The target was the Impact N-terminal domain-containing protein from Flavobacteriales.

Target sequence, possibly a single domain: MHQQEAIHTDNFRTIYTTGEGLYKEKGSKFIGYAFPANTVEEAMEHVNALKVKYHDARHYCFAYRINPTQPQVRANDDGEPSNSAGMPIYNQLLSADLWNVIVVVVRYFGGTKLGVSGLINAYKEGAVESLKDVKIETEYLTEEVEIEFDYPLMNDVMRLIKELEVSIIEEKMGISAGYILGIRKSNHTLLMKRLEQIHGVKIHKNIS

Starting nanobody (VHH), numbered sequentially along the chain: EVQLVESGGGLVQAGGSLRLSCVASGIDISRRLMAWYRQPPGNERDWVATIFYDDLDYADSVKGRFTVSRDNAKNTLYLQMNSLEPEDTATYYCWDNSKDIWGQGTLVTVSS

Folding the sequences together gives this model.
């Protein structure tokens, strides 16, 4: 079965802004849009919004790569010849190594047929144009760790938090000090090792 | 019933100008992709110009000499043709993308 492999690092490339571009060929228009999307539902709402905006377009072809830890990927030709639209778009997401992105290319037929190879090139270029000026940024995967310890250990714990650039998500102060911490996934093992070296720190299992 | 009717063709000397009109009925031409094509005598139909919202696009052979526009109030598409050359001699057609409808054409003859 065709499955995209999940990433094995704690970061991935994505976009946070919408890109828009246009490729023209012999009167035909290939209008490309790149959208950030964190779920398939969100991605498909972008497609539906473009169908409203461009209600008389011939095709709404797209591809997405979503959720790098449990991949959901798709390439859709929307009535174009098989693999002439969705796959060219998908290949641009692969080439840019992007996750949590959908690219949609809206096509208006201009009266002159392009042939299958012309369509492949046009959908590729529509996708390229949609991504041309969008800033690509690195997003980090994080995990939460809950800890509890007696107040005399506060200085030791806070020094560790500062050293590993750990985030404090929540404070749970009572008879003892409690914290929910956020840490980059790649630093999780180091954090656990360092916390275990501080006698008296209780570490709760991964937060649900 | 959807119809496109071209007019404004005729005989003109090289260097001259003509404005073609395409009156639409049965559709609202605003916010649609529409185009002009031409068919030279004995040849295939060639793309000339396209209008889509504010986006205007032209074949290389007419760029700088021809201008496509529309008047939404009159439901009419225009092609302004300047600096005409004998090679521009053709029957000119307007076309609506959404309905895939062609007009009957208007003949432009450019004499040397």
């Amino acid at each position: 079965m065709h499955q995209q492999e999940a990433i094995h690092t704690d970061n991935f490339r994505t976009i946070y802004t919408t890109g828009e571009g246009l490729y023209k060929e012999k009167g035909s228009k290939f209008i490309g849009y790149a959208f950030p999307a964190n779920t398939v539902e969100e991605a498909m709402e972008h497609v539906n919004a473009l169908k409203v905006k461009y209600h008389d377009a011939r095709h709404y072809c797209f591809a997405y790569r979503i959720n790098p830890t449990q991949p959901q990927v798709r390439a859709n030709d929307d009535g174009e010849p098989s693999n002439s639209a969705g796959m060219p778009i998908y290949n641009q997401l692969l080439s840019a190594d992007l996750w949590n992105v959908i690219v949609v290319v809206v096509r208006y037929f201009g009266g002159t047929k392009l042939g299958v190879s012309g369509l492949i090139n046009a959908y590729k270029e529509g996708a390229v144009e949609s991504l041309k000026d969008v800033k690509i940024e690195t997003e980090y995967l994080t995990e939460e760790v809950e800890i509890e310890f007696d107040y005399p250990l506060m200085n030791d714990v806070m020094r560790l938090i500062k050293e590993l650039e750990v985030s404090i998500i929540e404070e749970k102060m009572g008879i003892s000090a409690g914290y929910i911490l956020g840490i980059r996934k790649s630093n999780h093992t180091l954090l656990m090792k360092r916390l275990e070296q501080i006698h008296g720190v209780k570490i709760h299992k991964n937060i649900s | 019933e959807v119809q496109l009717v071209e007019s404004g063709g005729g005989l003109v000397q090289a260097g001259g100008s003509l404005r073609l009109s395409c009156v639409a009925s049965g559709i609202d031409i605003s916010r649609r992709l529409m185009a002009w094509y031409r068919q030279p005598p004995g040849n295939e139909r060639d793309w000339v110009a396209t209008i889509f919202y504010d986006d205007l696009d032209y074949a290389d052979s007419v760029k700088g000499r021809f201008t496509v526009s529309r008047d939404n109030a009159k439901n009419t598409l225009y092609l302004q043709m300047n600096s005409l050359e004998p090679e521009d001699t053709a029957t000119y057609y307007c076309w609506d993308n959404s309905k895939d409808i062609w007009g009957q054409g208007t003949l432009v003859t450019v004499s040397s």

All structures and binding effects described here were computed, and none was measured.

Step 1 introduced Asp55Glu/Asp57Leu/Trp95Tyr into the starting nanobody, and predicted affinity was lower. In CDR2, Asp55 had formed salt bridges with target Lys24 and Lys29, and Asp57 with Lys29. In CDR3, Trp95 had rested against target Gly110 and Gly111. The variant could not be placed reliably on the target, so its contacts were unknown. Removing a negative charge beside the lysines may have hurt, but no mutation was isolated.

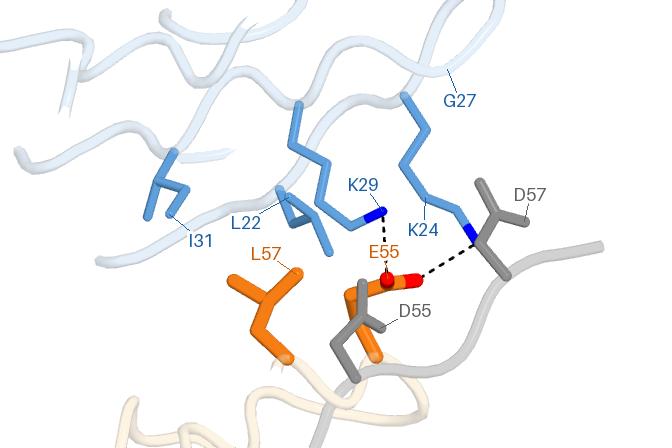
Asp55Glu and Asp57Leu near target Lys24 and Lys29, with old side chains in gray, new ones in orange and target residues in blue. Each close-up shows one of several predicted models, with close polar atoms joined by dashes; the text counts only contacts that most of the models share.

Step 2, Thr50Ile/Asp55Ser/Ser98Gly, was predicted to destabilize the complex. Thr50 in CDR2 had only grazed target Gly27 and Lys29, while Ser98 in CDR3 had hydrogen-bonded to target Asp56. No dependable binding mode emerged. Giving up both the Asp55 charge and the Ser98 hydroxyl was a plausible cause.

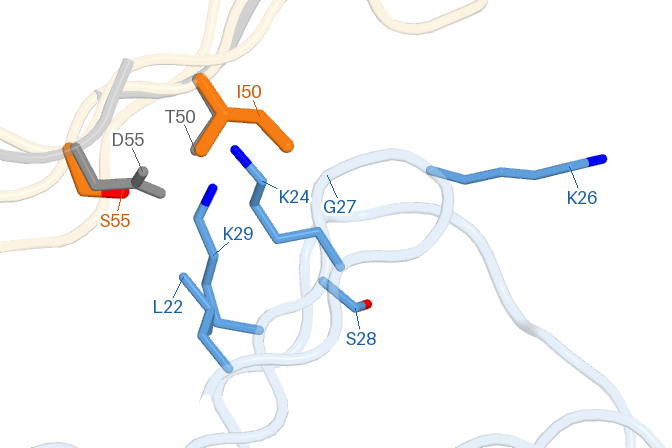
Asp55Ser and Thr50Ile, laid onto the parent's pose, near target Lys24, Gly27 and Lys29.

Phe52Tyr/Tyr53Phe/Ser98Ile, in step 3, was predicted to be deleterious. In CDR2, Phe52 had packed against target Ile31 and Tyr108, and Tyr53 had no lasting contact. The mutations added a hydroxyl at a hydrophobic contact and removed the one at position 98 that bonded to target Asp56. Either might have mattered, but the variant's position was uncertain.

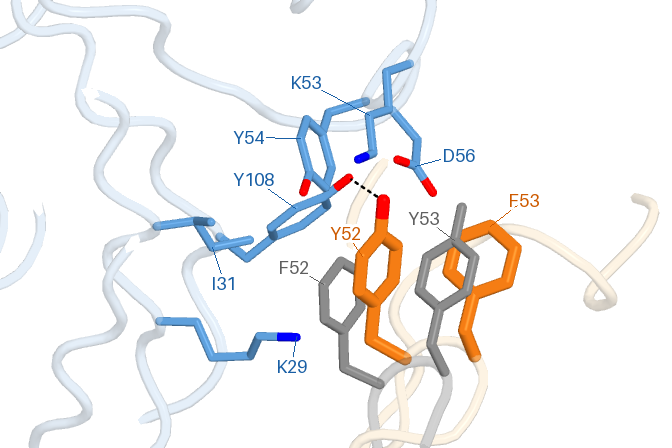
Phe52Tyr and Tyr53Phe with target Ile31, Tyr54 and Tyr108.

Step 4 tested Phe52Trp alone, and predicted affinity fell. The phenyl ring's contacts with target Ile31 and Tyr108, both on strands, gave way to an unresolved interface. The larger indole may have fitted this surface poorly.

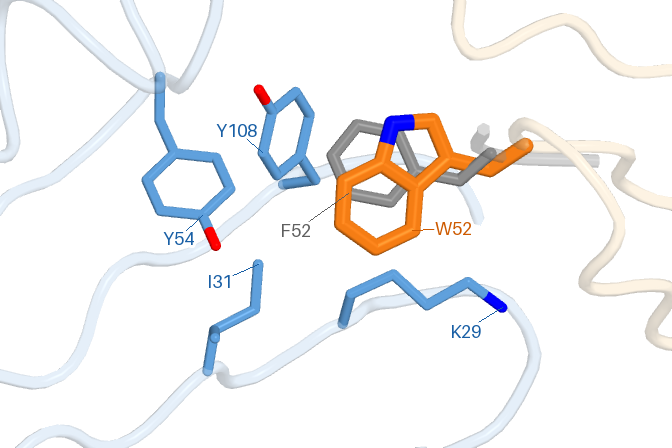
Phe52Trp beside target Lys29, Ile31 and Tyr108.

In step 5, Arg32Thr in CDR1 was predicted to destabilize the complex. Arg32 had no persistent partner on the target, and the threonine variant had no reliable placement, so the contacts did not explain the loss.

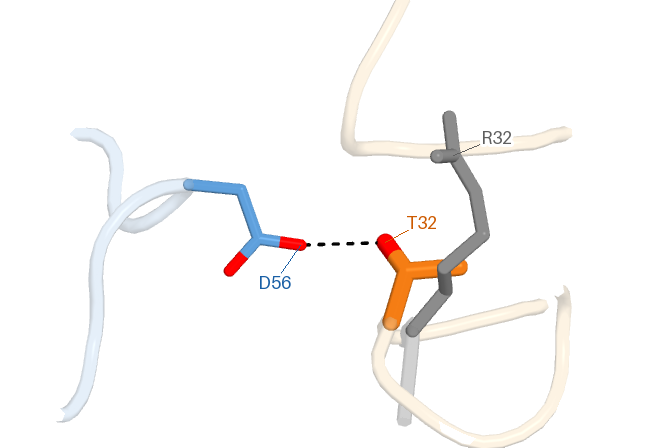
Arg32Thr and target Asp56.

Step 6 made Asn97Glu in CDR3, which lowered predicted affinity. Asn97 had hydrogen-bonded to the backbone of target Phe109, and no trustworthy arrangement was found with glutamate. A longer side chain that could not donate a hydrogen bond may have matched this loop less well.

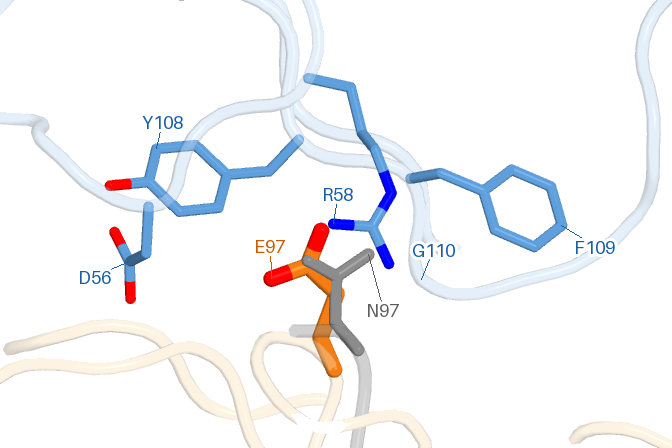
Asn97Glu among target Asp56, Arg58, Phe109 and Gly110.

Arg32Lys/Leu33His/Asn97Leu followed in step 7 and was predicted to be deleterious. Leu33 in CDR1 had leaned on target Tyr108, and histidine made that position more polar. Leucine at 97 had no side-chain group to bond with the target Phe109 backbone, while Arg32 had no steady contact to lose. The variant's binding mode was unclear, and the effects could not be separated.

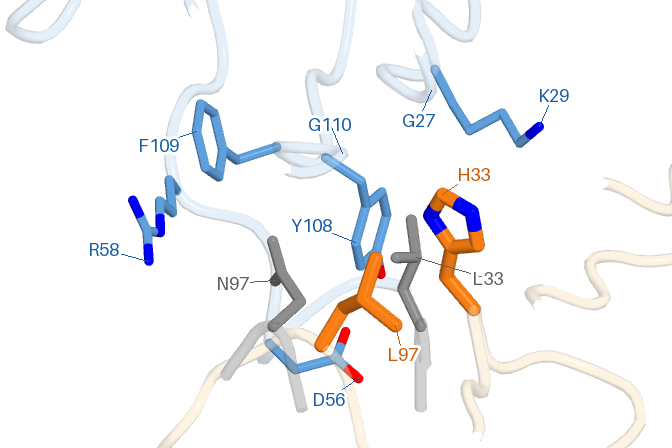
Leu33His and Asn97Leu near target Tyr108, Phe109 and Gly110.

With Ser98Asp in step 8, predicted affinity was lower. Ser98 had touched and hydrogen-bonded to target Asp56. The new contacts could not be established, but repulsion between neighboring carboxylates was a reasonable inference.

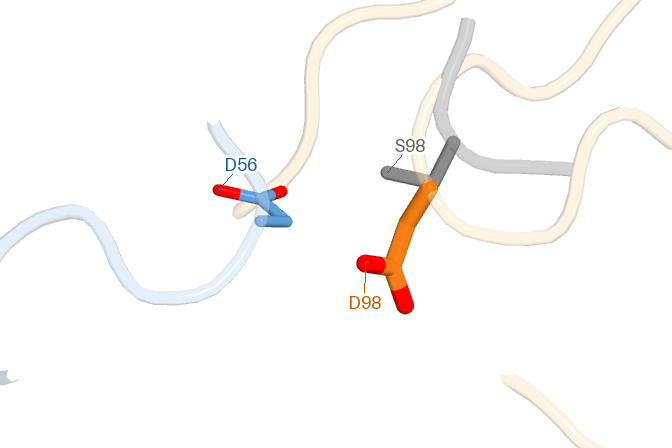
Ser98Asp next to target Asp56.

Step 9, Asn97Met, was predicted to destabilize the complex, and the starting design remained the parent sequence. The modelled position on the target was doubtful. Like leucine, methionine could not replace the amide's bond to the target Phe109 backbone, suggesting a need for polarity here.

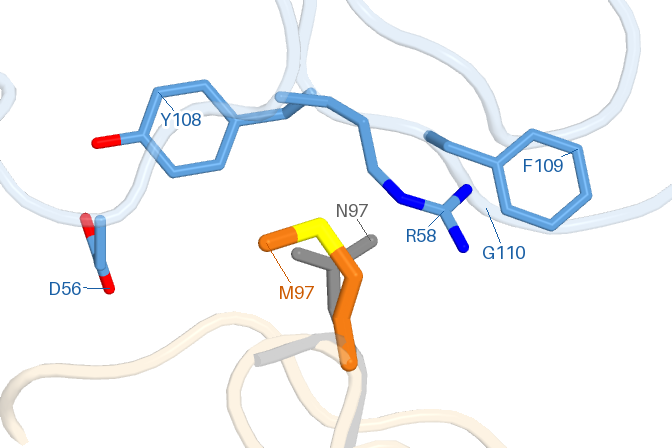
Asn97Met with target Asp56, Arg58 and Phe109.

Step 10, Asn97Gln, was predicted to stabilize the complex. In place of the asparagine's bond to target Phe109, Gln97 packed against that residue and hydrogen-bonded to the backbone of target Asp56. It also bonded to target Arg58 through both its side chain and its main chain. Glutamine is about as long as glutamate and methionine, so the gain probably came from combining that reach with an amide able to donate and accept hydrogen bonds. The mutation entered the parent sequence.

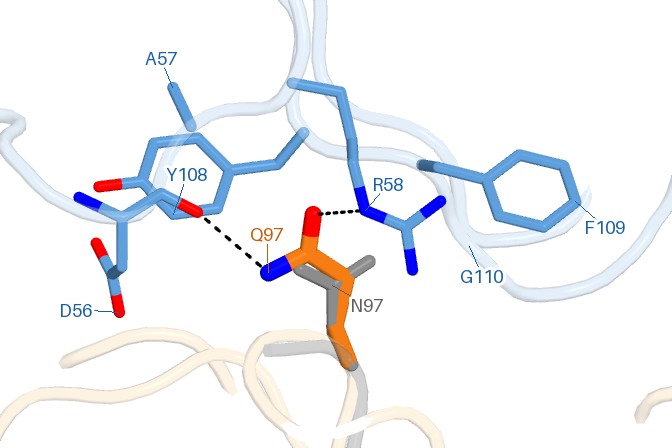
Asn97Gln among target Asp56, Arg58 and Phe109.

In step 11, Trp95Phe made predicted affinity much lower. Trp95 of the new parent sequence had covered target Phe109, Gly110 and Gly111, whereas the variant could not be positioned with any certainty. Glycines expose flat backbone to an aromatic ring, and with this set of neighboring residues the smaller ring may have covered too little of it.

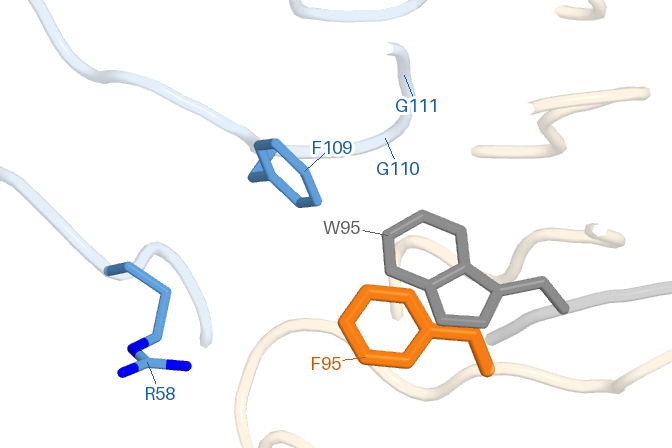
Trp95Phe by target Phe109, Gly110 and Gly111.

Ser98Val, in step 12, was predicted to be strongly deleterious. Ser98 by then only brushed target Asp56, so lost contacts hardly accounted for so large an effect, and the variant gave no credible binding mode. A branched, nonpolar side chain may have suited the CDR3 loop or its polar surroundings poorly.

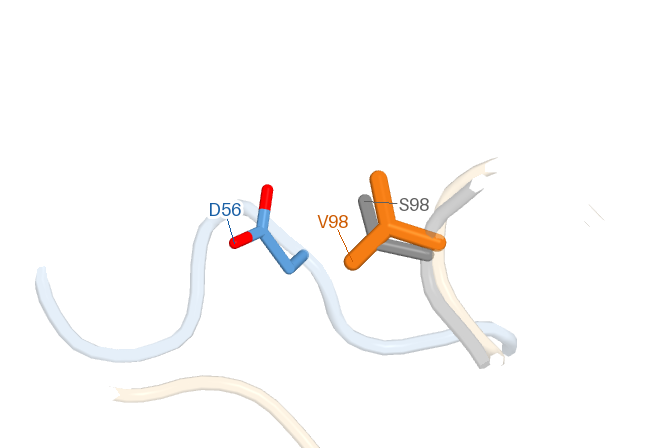
Ser98Val next to target Asp56.

Step 13 made Leu56Ile in the binder's CDR2, and predicted affinity dropped. Leu56 had been only in marginal contact with target Lys24, and the variant's placement was unreliable. The contacts offered no explanation.

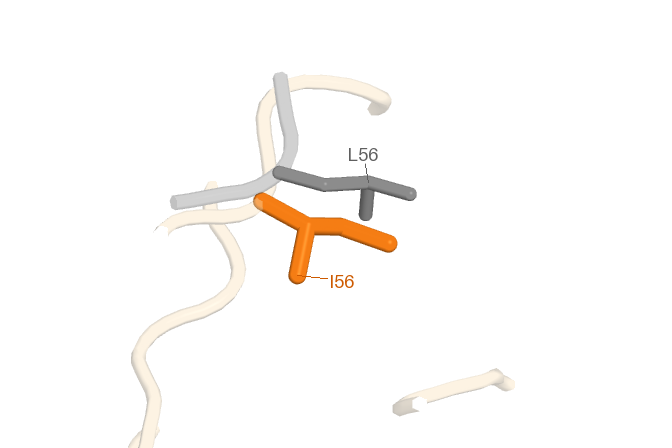
Leu56Ile, with no target residue close enough to be drawn.

Step 14, Tyr53Arg in CDR2, was predicted to be beneficial. The tyrosine had made no sustained contact, but Arg53 hydrogen-bonded to the backbone of target Lys53, a helix residue, and packed against target Tyr54. Its long, flexible side chain with hydrogen-bond donors at the tip probably let it reach a patch the ring had left unused. Binder Gln97 also gained a bond to the target Phe109 backbone. Arg53 joined Gln97 in the parent sequence.

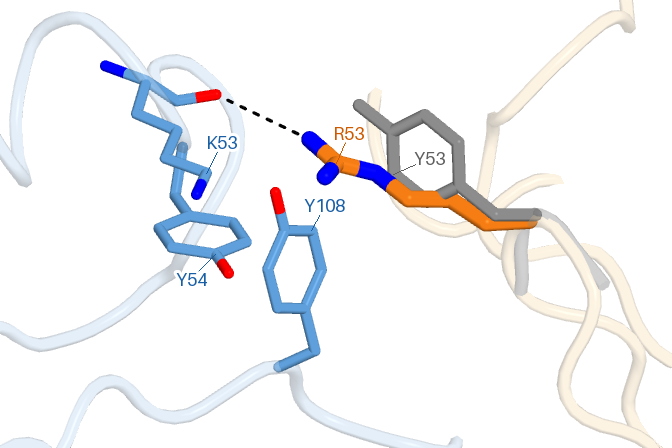
Tyr53Arg with target Lys53, Tyr54 and Tyr108.

Step 15 combined Trp95Phe/Gln97Asp/Asp100Ile in CDR3, and predicted affinity was much higher. Phe95 covered target Phe109, Gly110 and Gly111, as tryptophan had. Asp97 gave up the glutamine's bond to the target Asp56 backbone but kept its packing and backbone bond with Phe109. It also bonded to the target Gly110 backbone and, through its own main chain, to target Arg58. Asp100 had lacked a steady partner, whereas Ile100 packed against Arg58.

Elsewhere, binder Ser98 gained a main-chain bond to target Arg58, the salt bridge to target Lys24 passed from binder Asp55 to Asp57, and binder Phe52 lost contact with target Ile31. The short carboxylate at 97 may have suited the loop's backbone amides, and isoleucine the aliphatic part of Arg58, but no mutation could be credited alone. Trp95Phe had been strongly deleterious in the step 11 prediction, so its effect apparently depended on the surrounding sequence. All three mutations were kept.

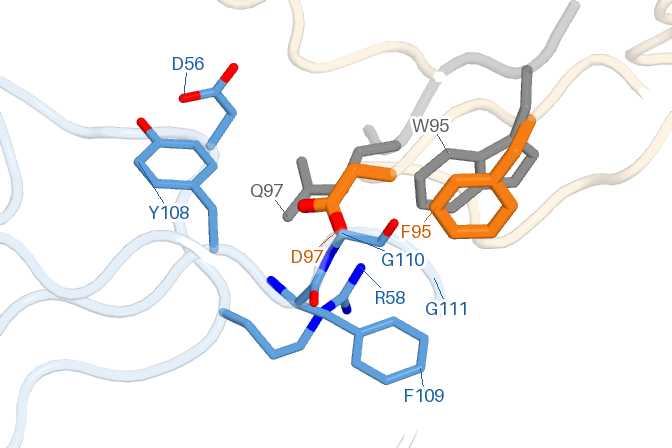
Gln97Asp and Trp95Phe with target Arg58, Phe109, Gly110 and Gly111.

The best design overall carried Tyr53Arg/Trp95Phe/Asn97Asp/Asp100Ile relative to the start. Its predicted affinity was much higher than that of the starting nanobody, and its interface was modelled with confidence.

Final sequence: EVQLVESGGGLVQAGGSLRLSCVASGIDISRRLMAWYRQPPGNERDWVATIFRDDLDYADSVKGRFTVSRDNAKNTLYLQMNSLEPEDTATYYCFDDSKIIWGQGTLVTVSS

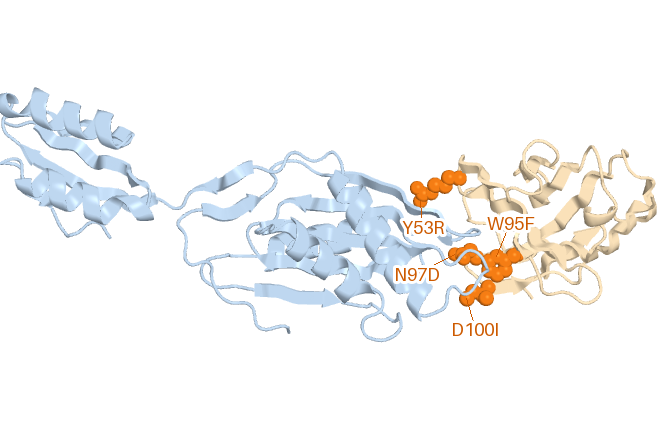
The whole final complex, with the target in pale blue, the binder in pale orange and side chains that differ from the start as orange spheres.

The predictions favored a binder that covered the target loop from Phe109 to Thr112 with aromatic rings and hydrogen-bonded to its backbone. Binder Phe95, framework Tyr37 and framework Trp102 lay against the loop's glycines, and Tyr37 also bonded to target Gly110 and Thr112. Binder position 97 was best filled by a polar side chain matched to the nearby backbone: glutamine, or aspartate in the company of Phe95 and Ile100. Target Arg58 was engaged by the main chain of binder residues 97 and 98 and by the nonpolar Ile100.

Beyond that loop, the favored design kept hydrophobic Leu33 and Phe52 against target Lys29 and Tyr108, framework Trp47 against target Lys26 and Gly27, and acidic Asp57 paired with target Lys24 and Lys29. A long hydrogen-bond donor at binder position 53, arginine, extended the interface to target Lys53 and Tyr54.

Among single mutations in the binder, the predictions disfavored tryptophan at 52, glutamate or methionine at 97, aspartate or valine in place of the small polar Ser98, and phenylalanine at 95 without the accompanying changes. They also disfavored Arg32Thr and Leu56Ile, so a position with little target contact was not necessarily free to change.